The target is an acetyltransferase from Enterobacterales, possibly a single domain of it, and the binder is a nanobody.

Target sequence: MSIIEIIKEFKLNPGLKSKLAVFFFRLATYHANSNIILYPFTLFFLLMHKIFNELIFGVEISYKAKIGNGFVIWHAYSVVISSRCSIGKNFHIRQCCTCGANRSLGAGVVRIGDNVSMGANSCILGDDIAIGNNVKLGAGVILMKDVPDDSIIIGHKPIIKNANGDIIS

Starting nanobody: QVQLQESGGGLVQAGGSLRLSCAASGSIFSFNLMGWYRQAPGKQRELVAVINNIGSAAADSVKGRFTISRDNAKNTVYLQMDSLRPEDTAVYYCNAIRTGFGLEGYWGQGTQVTVSS

Modelled complex:
Amino acid sequence: MSIIEIIKEFKLNPGLKSKLAVFFFRLATYHANSNIILYPFTLFFLLMHKIFNELIFGVEISYKAKIGNGFVIWHAYSVVISSRCSIGKNFHIRQCCTCGANRSLGAGVVRIGDNVSMGANSCILGDDIAIGNNVKLGAGVILMKDVPDDSIIIGHKPIIKNANGDIIS
Amino acid sequence: QVQLQESGGGLVQAGGSLRLSCAASGSIFSFNLMGWYRQAPGKQRELVAVINNIGSAAADSVKGRFTISRDNAKNTVYLQMDSLRPEDTAVYYCNAIRTGFGLEGYWGQGTQVTVSS
């Protein structure tokens, strides 16, 4: 990513916390792919990413994750993105989301297209999963299989009970 | 350090039921995701069911037969396994991904489930 694209992405993120979260991720990713001569700077930015994002914010995005420009984090808290994610442009993710392949599932990757959004408390989990472009995951949705372009994934409606435990919905 | 302990495995006839329990040494409310995985002999470990603070999902192979649930007061996640089949025979593992600290999560030791025909 160019410095211009990083600045544009920084401006897209809401509030200081999200701006810093994405910024430290980009600096860690940029320097991790640098020449071997720059190792002290690489280690510094990797440390900043770990301290601010993992330890302070609770945003655990692997610097090995491939995320296209226009990455937006809404409410930078409790976000987990594994190293096995390959994500397109304009990815939007909200608080308490988990995205990626669990290491115990195998060596597969999670491929996510452009313009995908993940609602609060949603998950994309699996081994060799492909998510298309322009996909929207609703809040609380747990997705474990392939989804074509332009899909909207919606959770089930709530069950409403009165004070006696009777279902009224 | 969080520890996960599975229980409830055993031998059961096809069509029977078992309830697996995963007790955590700390609050389960702080985890992004908890779930059950299984590994049959000679096969890769596979995801069975997952639960977070809002919702749950099960793999297509067990949907309608297995139900994951949680009891925050007991710091325990359950897997209710109904209409068991011989192909459900595996070691079942509990997994939890903790918010704010580490990407790999925590694993239990596993509990054997054997379904006889």
């Amino acid at each position: 990513m160019s410095i211009i694209e990083i600045i544009k992405e920084f401006k897209l993120n809401p509030g200081l916390k999200s701006k810093l979260a994405v910024f430290f991720f980009r600096l860690a990713t940029y320097h991790a792919n640098s020449n071997i001569i720059l190792y002290p700077f690489t280690l510094f930015f990797l440390l900043m990413h770990k301290i601010f994002n993992e330890l302070i914010f609770g945003v655990e995005i692997s610097y090995k994750a491939k995320i296209g420009n226009g990455f937006v984090i809404w409410h930078a808290y409790s976000v987990v993105i594994s190293s096995r994610c390959s994500i397109g442009k304009n990815f939007h993710i909200r608080q308490c989301c988990t995205c990626g392949a669990n290491r115990s599932l195998g060596a597969g990757v999670v491929r996510i297209g452009d313009n995908v959004s993940m609602g609060a408390n949603s998950c994309i989990l699996g081994d060799d999963i492909a998510i298309g472009n322009n996909v929207k995951l609703g809040a609380g949705v747990i997705l474990m299989k392939d989804v074509p372009d332009d899909s909207i994934i919606i959770g089930h409606k709530p069950i409403i009970k009165n004070a006696n435990g009777d279902i009224i919905s | 350090q969080v520890q996960l302990q599975e229980s409830g495995g055993g031998l059961v006839q096809a069509g029977g039921s078992l309830r697996l329990s995963c007790a955590a040494s700390g609050s389960i409310f702080s985890f992004n995701l908890m779930g059950w995985y299984r590994q049959a002999p000679g096969k890769q470990r596979e995801l069975v069911a997952v639960i977070n603070n809002i919702g749950s999902a099960a793999a297509d192979s067990v949907k309608g037969r297995f139900t994951i649930s949680r009891d925050n007061a007991k710091n325990t996640v359950y897997l209710q396994m109904d209409s068991l089949r011989p192909e459900d025979t595996a070691v079942y593992y509990c997994n939890a991904i903790r918010t704010g600290f580490g990407l790999e999560g925590y694993w239990g030791q596993g509990t054997q489930v054997t379904v006889s025909s």

The site spans target strands bearing E60, V80, T98 and L125, and loops bearing S78, N121, I142, M144 and K145. Numbering is sequential along each chain, with no antibody scheme. All structures and effects on binding here are computed estimates, not measurements. Each candidate makes substitutions in the reference, the best binder so far, which changes only when a candidate beats it.

Are N32D in CDR1 and E104K in CDR3 likely to hurt the interaction? Yes, they are predicted to hurt it. Binder N32 hydrogen-bonds to target S78 and T98, while E104 grazes target R103. The candidate cannot be placed reliably, so any explanation is tentative, but lysine could repel that arginine.

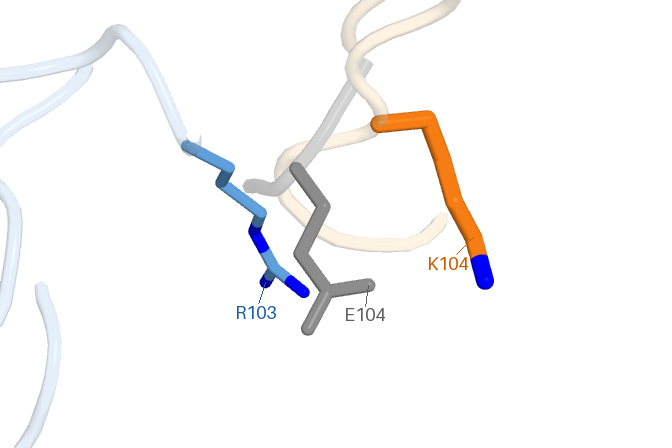
E104K beside target R103, with the old side chain gray, the new one orange and the target blue. Only one of the repeated predictions is pictured each time, with dashes for its possible hydrogen bonds; the text follows the consensus of the predictions, so the two can differ.

True or false: I54V in CDR2 and T99V in CDR3 would cost some binding. False; a gain is predicted, and this becomes the reference. V54 keeps target N121 but leaves G140. V99 packs against target G58 as well as S78, so replacing a hydroxyl with a methyl may suit this spot.

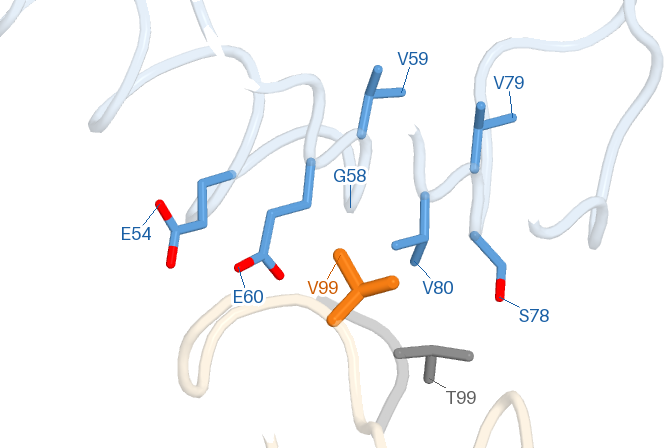
T99V with target G58, E60, S78 and V80.

Do A58Y in CDR2 and G105N in CDR3 weaken the interaction? Yes, the modelled interaction weakens. Position 58 only brushes target M144 either way, and N105 newly skims target N102 and R103. The binder shifts, and its G100 loses a backbone hydrogen bond to target E60, which may account for the decline.

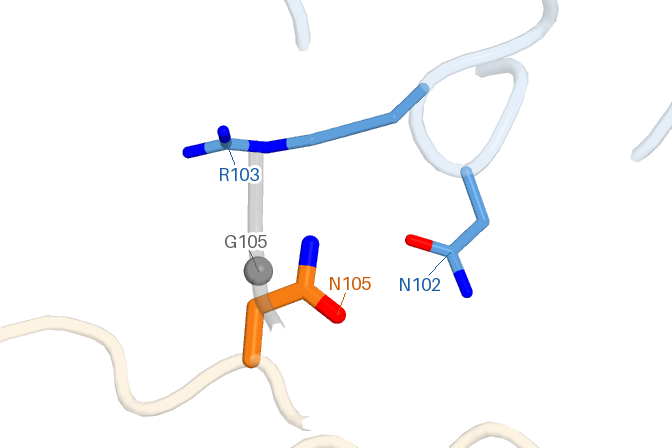
G105N near target N102 and R103.

If N52L in CDR2 and E104W in CDR3 were made, would binding suffer? Yes, it is expected to suffer badly. In the reference, N52 lies lightly against target N121, C123 and I142, and E104 against R103. No dependable pose emerges; losing either polar side chain could be responsible.

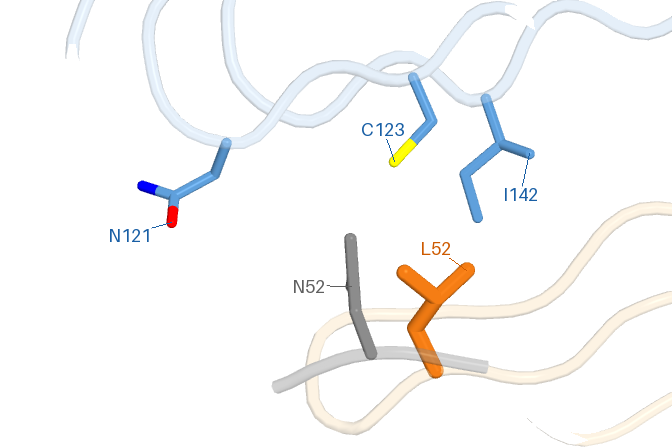
N52L near target N121, C123 and I142.

How do S56R in CDR2 and L103G in CDR3 alter recognition of the target? Predicted recognition worsens. Position 56 stays at the fringe of target I142. Glycine at 103 keeps the backbone hydrogen bond to target E60 but loses leucine's packing against E60 and S62, a plausible cost.

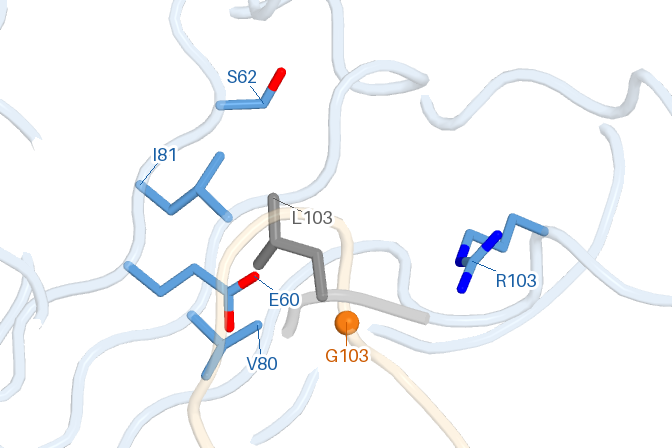
L103G with target E60, S62 and V80.

Would you expect L33W in CDR1, V54A in CDR2 and G105R in CDR3 to hurt the interaction? Yes, the predicted damage is large. Binder L33 rests on target L125 and V54 on N121, while G105 has no lasting contact. Tryptophan may crowd its spot and alanine underfill its own, but the pose is too uncertain to tell.

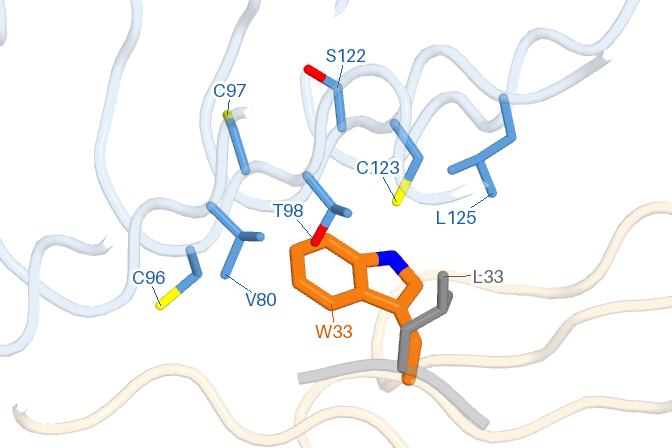
L33W, laid onto the reference pose, near target C96, T98, C123 and L125.

True or false: N32L in CDR1, with A57G and A59R in CDR2, would cost some binding. False; computed binding improves, and the reference now includes all three. Position 32 trades hydrogen bonding with target S78 for packing against V80 and C96, a nonpolar patch that should suit leucine. G57 loosens contact with target I142, and R59, like alanine, only grazes M144. Binder L103 also moves from target E60 toward G100 and A101, so the credit cannot be assigned.

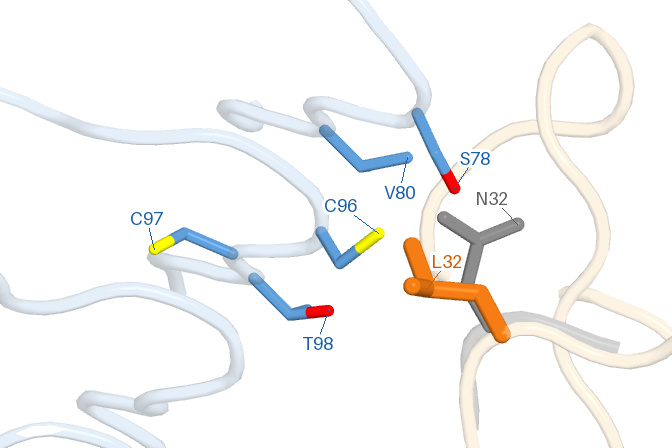
N32L with target S78, V80, C96 and T98.

Do G100Q and F101W in CDR3 weaken the interaction? Yes, severely, according to the prediction. Both positions give up backbone hydrogen bonds to target E60, as does binder G102. The new residues make only glancing contacts around target E54 to E60, suggesting that the added bulk displaces the loop.

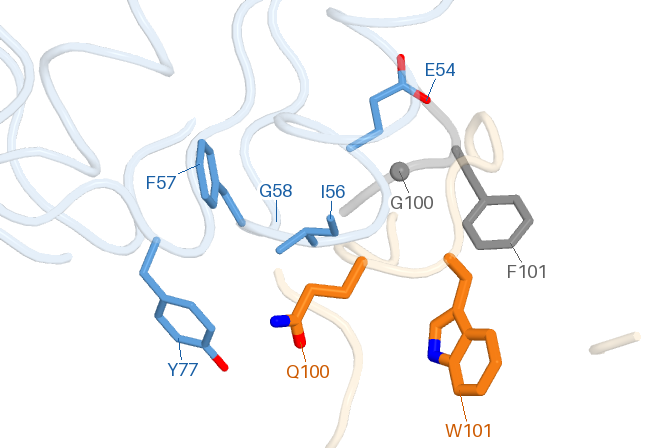
G100Q and F101W near target E54, I56 and G58, with the old binder laid onto the new pose.

If L32I in CDR1 and L103W in CDR3 were made, would binding suffer? No, it is predicted to hold about steady, so the reference stays. I32 keeps target V80 and C96 and adds S78. W103 covers leucine's patch around target V80, S82 and A101, reaches T98 and L125, and hydrogen-bonds to E60 and A101. The larger footprint brings no evident gain.

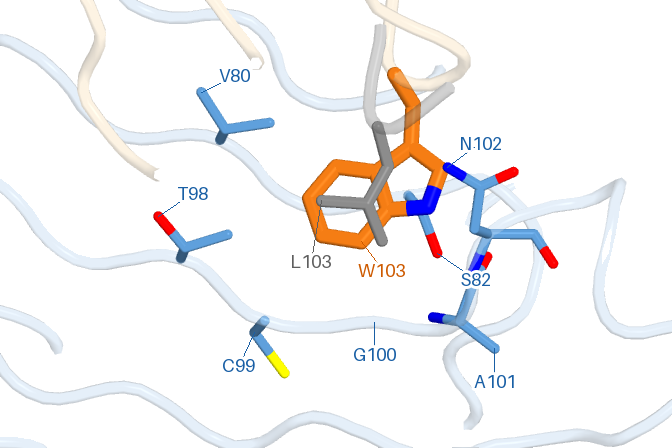
L103W with target V80, S82, T98 and A101.

How do N95S, V99H and G102N in CDR3 alter recognition? Modelled recognition becomes far worse. S95 gains a hydrogen bond to target N102, but H99 keeps only S78, losing valine's packing on G58 and V80. Binder positions 101 and 102 also lose their backbone hydrogen bonds to target E60. These losses probably outweigh the gain.

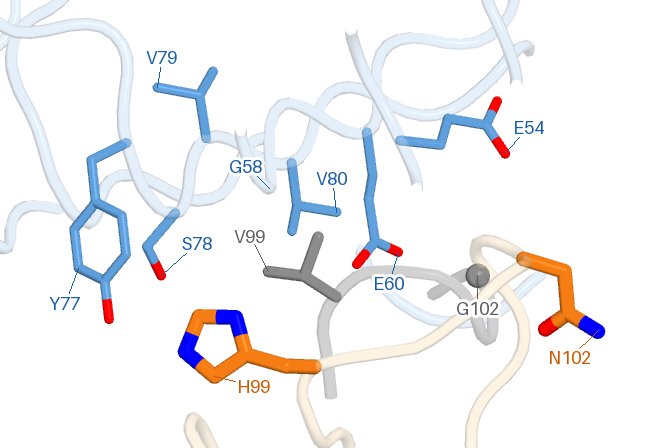
V99H and G102N near target G58, E60, S78 and V80.

Are G55E in CDR2 and L103N in CDR3 likely to hurt the interaction? Yes, a steep decline is predicted. E55 gains packing on target G140 and a hydrogen bond to the I142 backbone. N103 hydrogen-bonds to target G58 and S78 but abandons leucine's contacts with S82, G100, A101 and N102. The new polar bonds may not repay the lost packing.

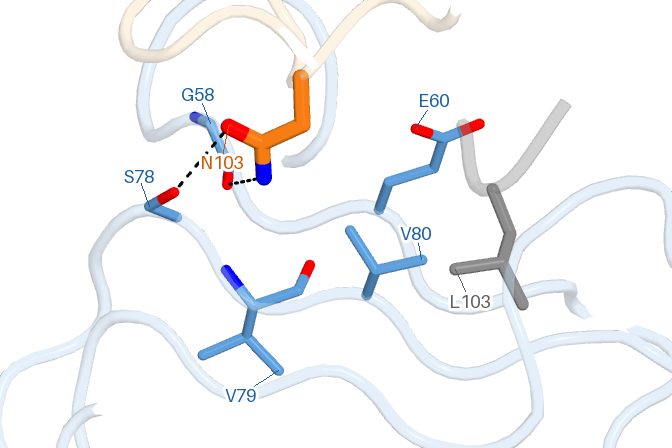
L103N near target G58, S78 and V80, with the old binder laid onto the new pose.

True or false: A58L in CDR2 and L103N in CDR3 would cost some binding. True, a loss is expected. L58 remains marginal to target M144. N103 makes a backbone hydrogen bond to target E60 but none of leucine's packing, again suggesting that this position needs a sizeable hydrophobic side chain.

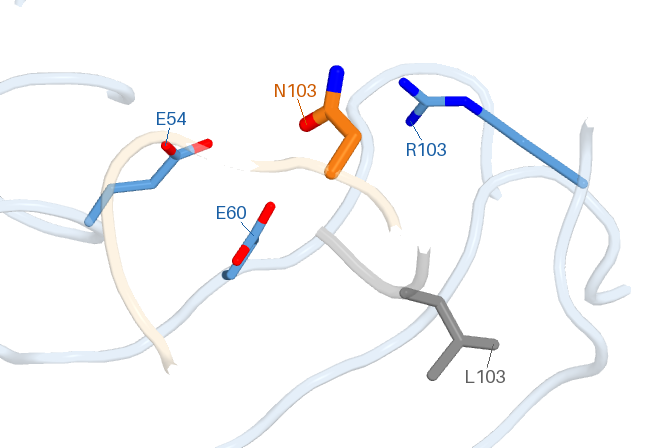
L103N near target E54, E60 and R103, with the old binder laid onto the new pose.

Do I97L and G105N in CDR3 weaken the interaction? No, the predicted interaction tightens, and both enter the reference. Neither old residue has a lasting contact; L97 now brushes target V80 and T98, while N105 stays clear. Backbone bonding to target E60 passes from binder residues 100 to 102 over to L103, and V99 gains packing on E60. The loop may settle better, though the contacts do not clearly explain the gain.

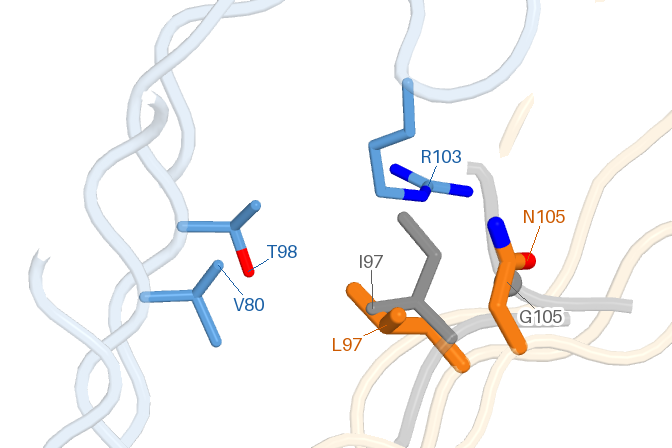
I97L and G105N near target V80, T98 and R103.

If S56T in CDR2 and R98Q in CDR3 were made, would binding suffer? Yes, computed binding drops sharply. Position 56 still skims target I142, and neither residue at 98 holds a contact. Binder V99, however, slips from target G58 and E60 toward Y77, hinting at an indirect effect on the loop.

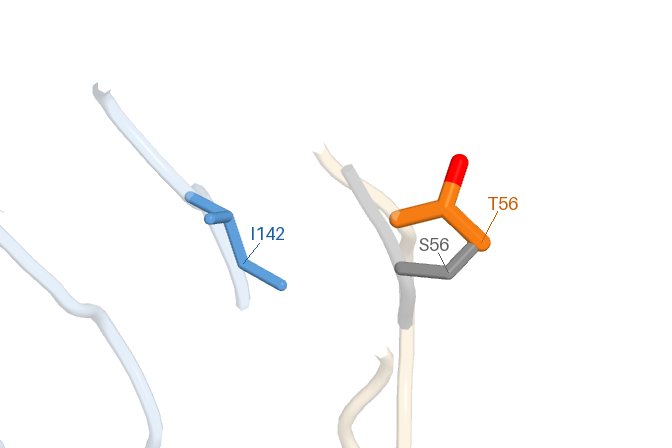
S56T beside target I142.

How do L33P in CDR1, with L97I and F101W in CDR3, alter recognition? It is predicted to worsen greatly, with no trustworthy pose. The old contacts are light: L33 near target T98, C123 and L125, L97 near V80 and T98, and F101 near E54 and L55. Proline could distort CDR1, and F101W has now appeared in two poor candidates, but no substitution is isolated.

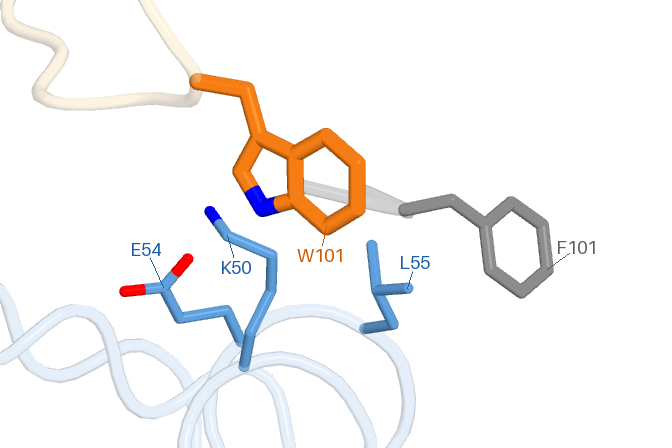
F101W, laid onto the reference pose, near target K50, E54 and L55.

Would you expect A58Y in CDR2 and E104F in CDR3 to hurt the interaction? No, it probably stays about the same in the model, and the reference is kept. Tyrosine, like alanine, just grazes target M144, and position 104 stays off the target. Both rings seem tolerated because they lie at the margins.

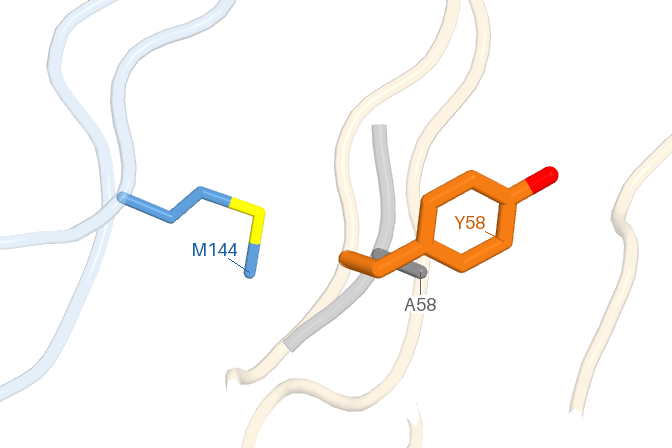
A58Y beside target M144.

True or false: G55E in CDR2 and V99I in CDR3 would cost some binding. True, the predicted loss is large. E55 gains packing on target G140, I99 keeps valine's contacts with G58, E60 and S78, and binder R59 gains a salt bridge to target D127. These contacts do not explain the loss. G55E recurs in poor candidates, so glycine's backbone flexibility may matter here.

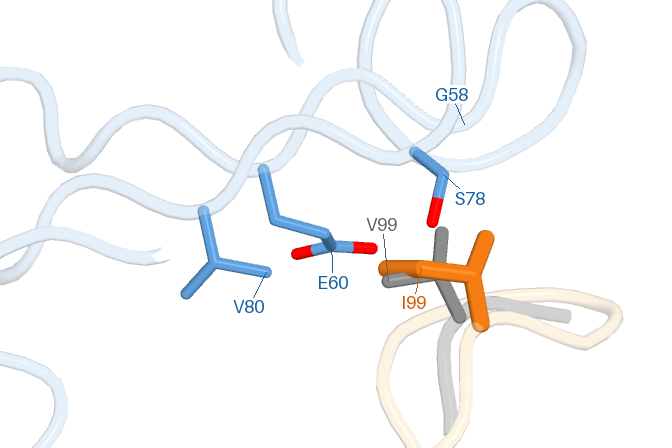
V99I with target G58, E60, S78 and V80.

The best design carries N32L, I54V, A57G, A59R, I97L, T99V and G105N. It is predicted to bind far better than the start, with a moderately confident interface.

Final nanobody: QVQLQESGGGLVQAGGSLRLSCAASGSIFSFLLMGWYRQAPGKQRELVAVINNVGSGARDSVKGRFTISRDNAKNTVYLQMDSLRPEDTAVYYCNALRVGFGLENYWGQGTQVTVSS

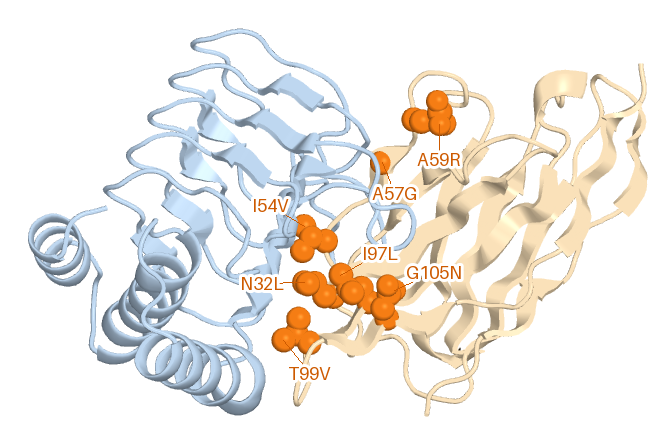
The final complex, with the target pale blue, the binder pale orange and side chains that differ from the start as orange spheres.

The predictions favor modest hydrophobic side chains at the main contacts: leucine or isoleucine at binder position 32 against target V80 and C96, valine at 54 against N121 and G140, and valine at 99 against G58, E60 and S78. Position 103 appears to need leucine or tryptophan, with its backbone able to bond to target E60. Binder L47 and V50 cover the nonpolar patch of target L125, I142 and M144. Polar anchors complete the interface: binder N52 to the target N121 backbone, D60 to K145, and the G102 backbone to that of E54.

The predictions disfavor candidates with glycine or asparagine at binder position 103, glutamate at 55, tryptophan at 101, or replacements for L33, N52, S56, R98, G100 and G102. Because substitutions always come in groups, each warning is an inference. Extra contacts alone do not reliably improve predicted binding.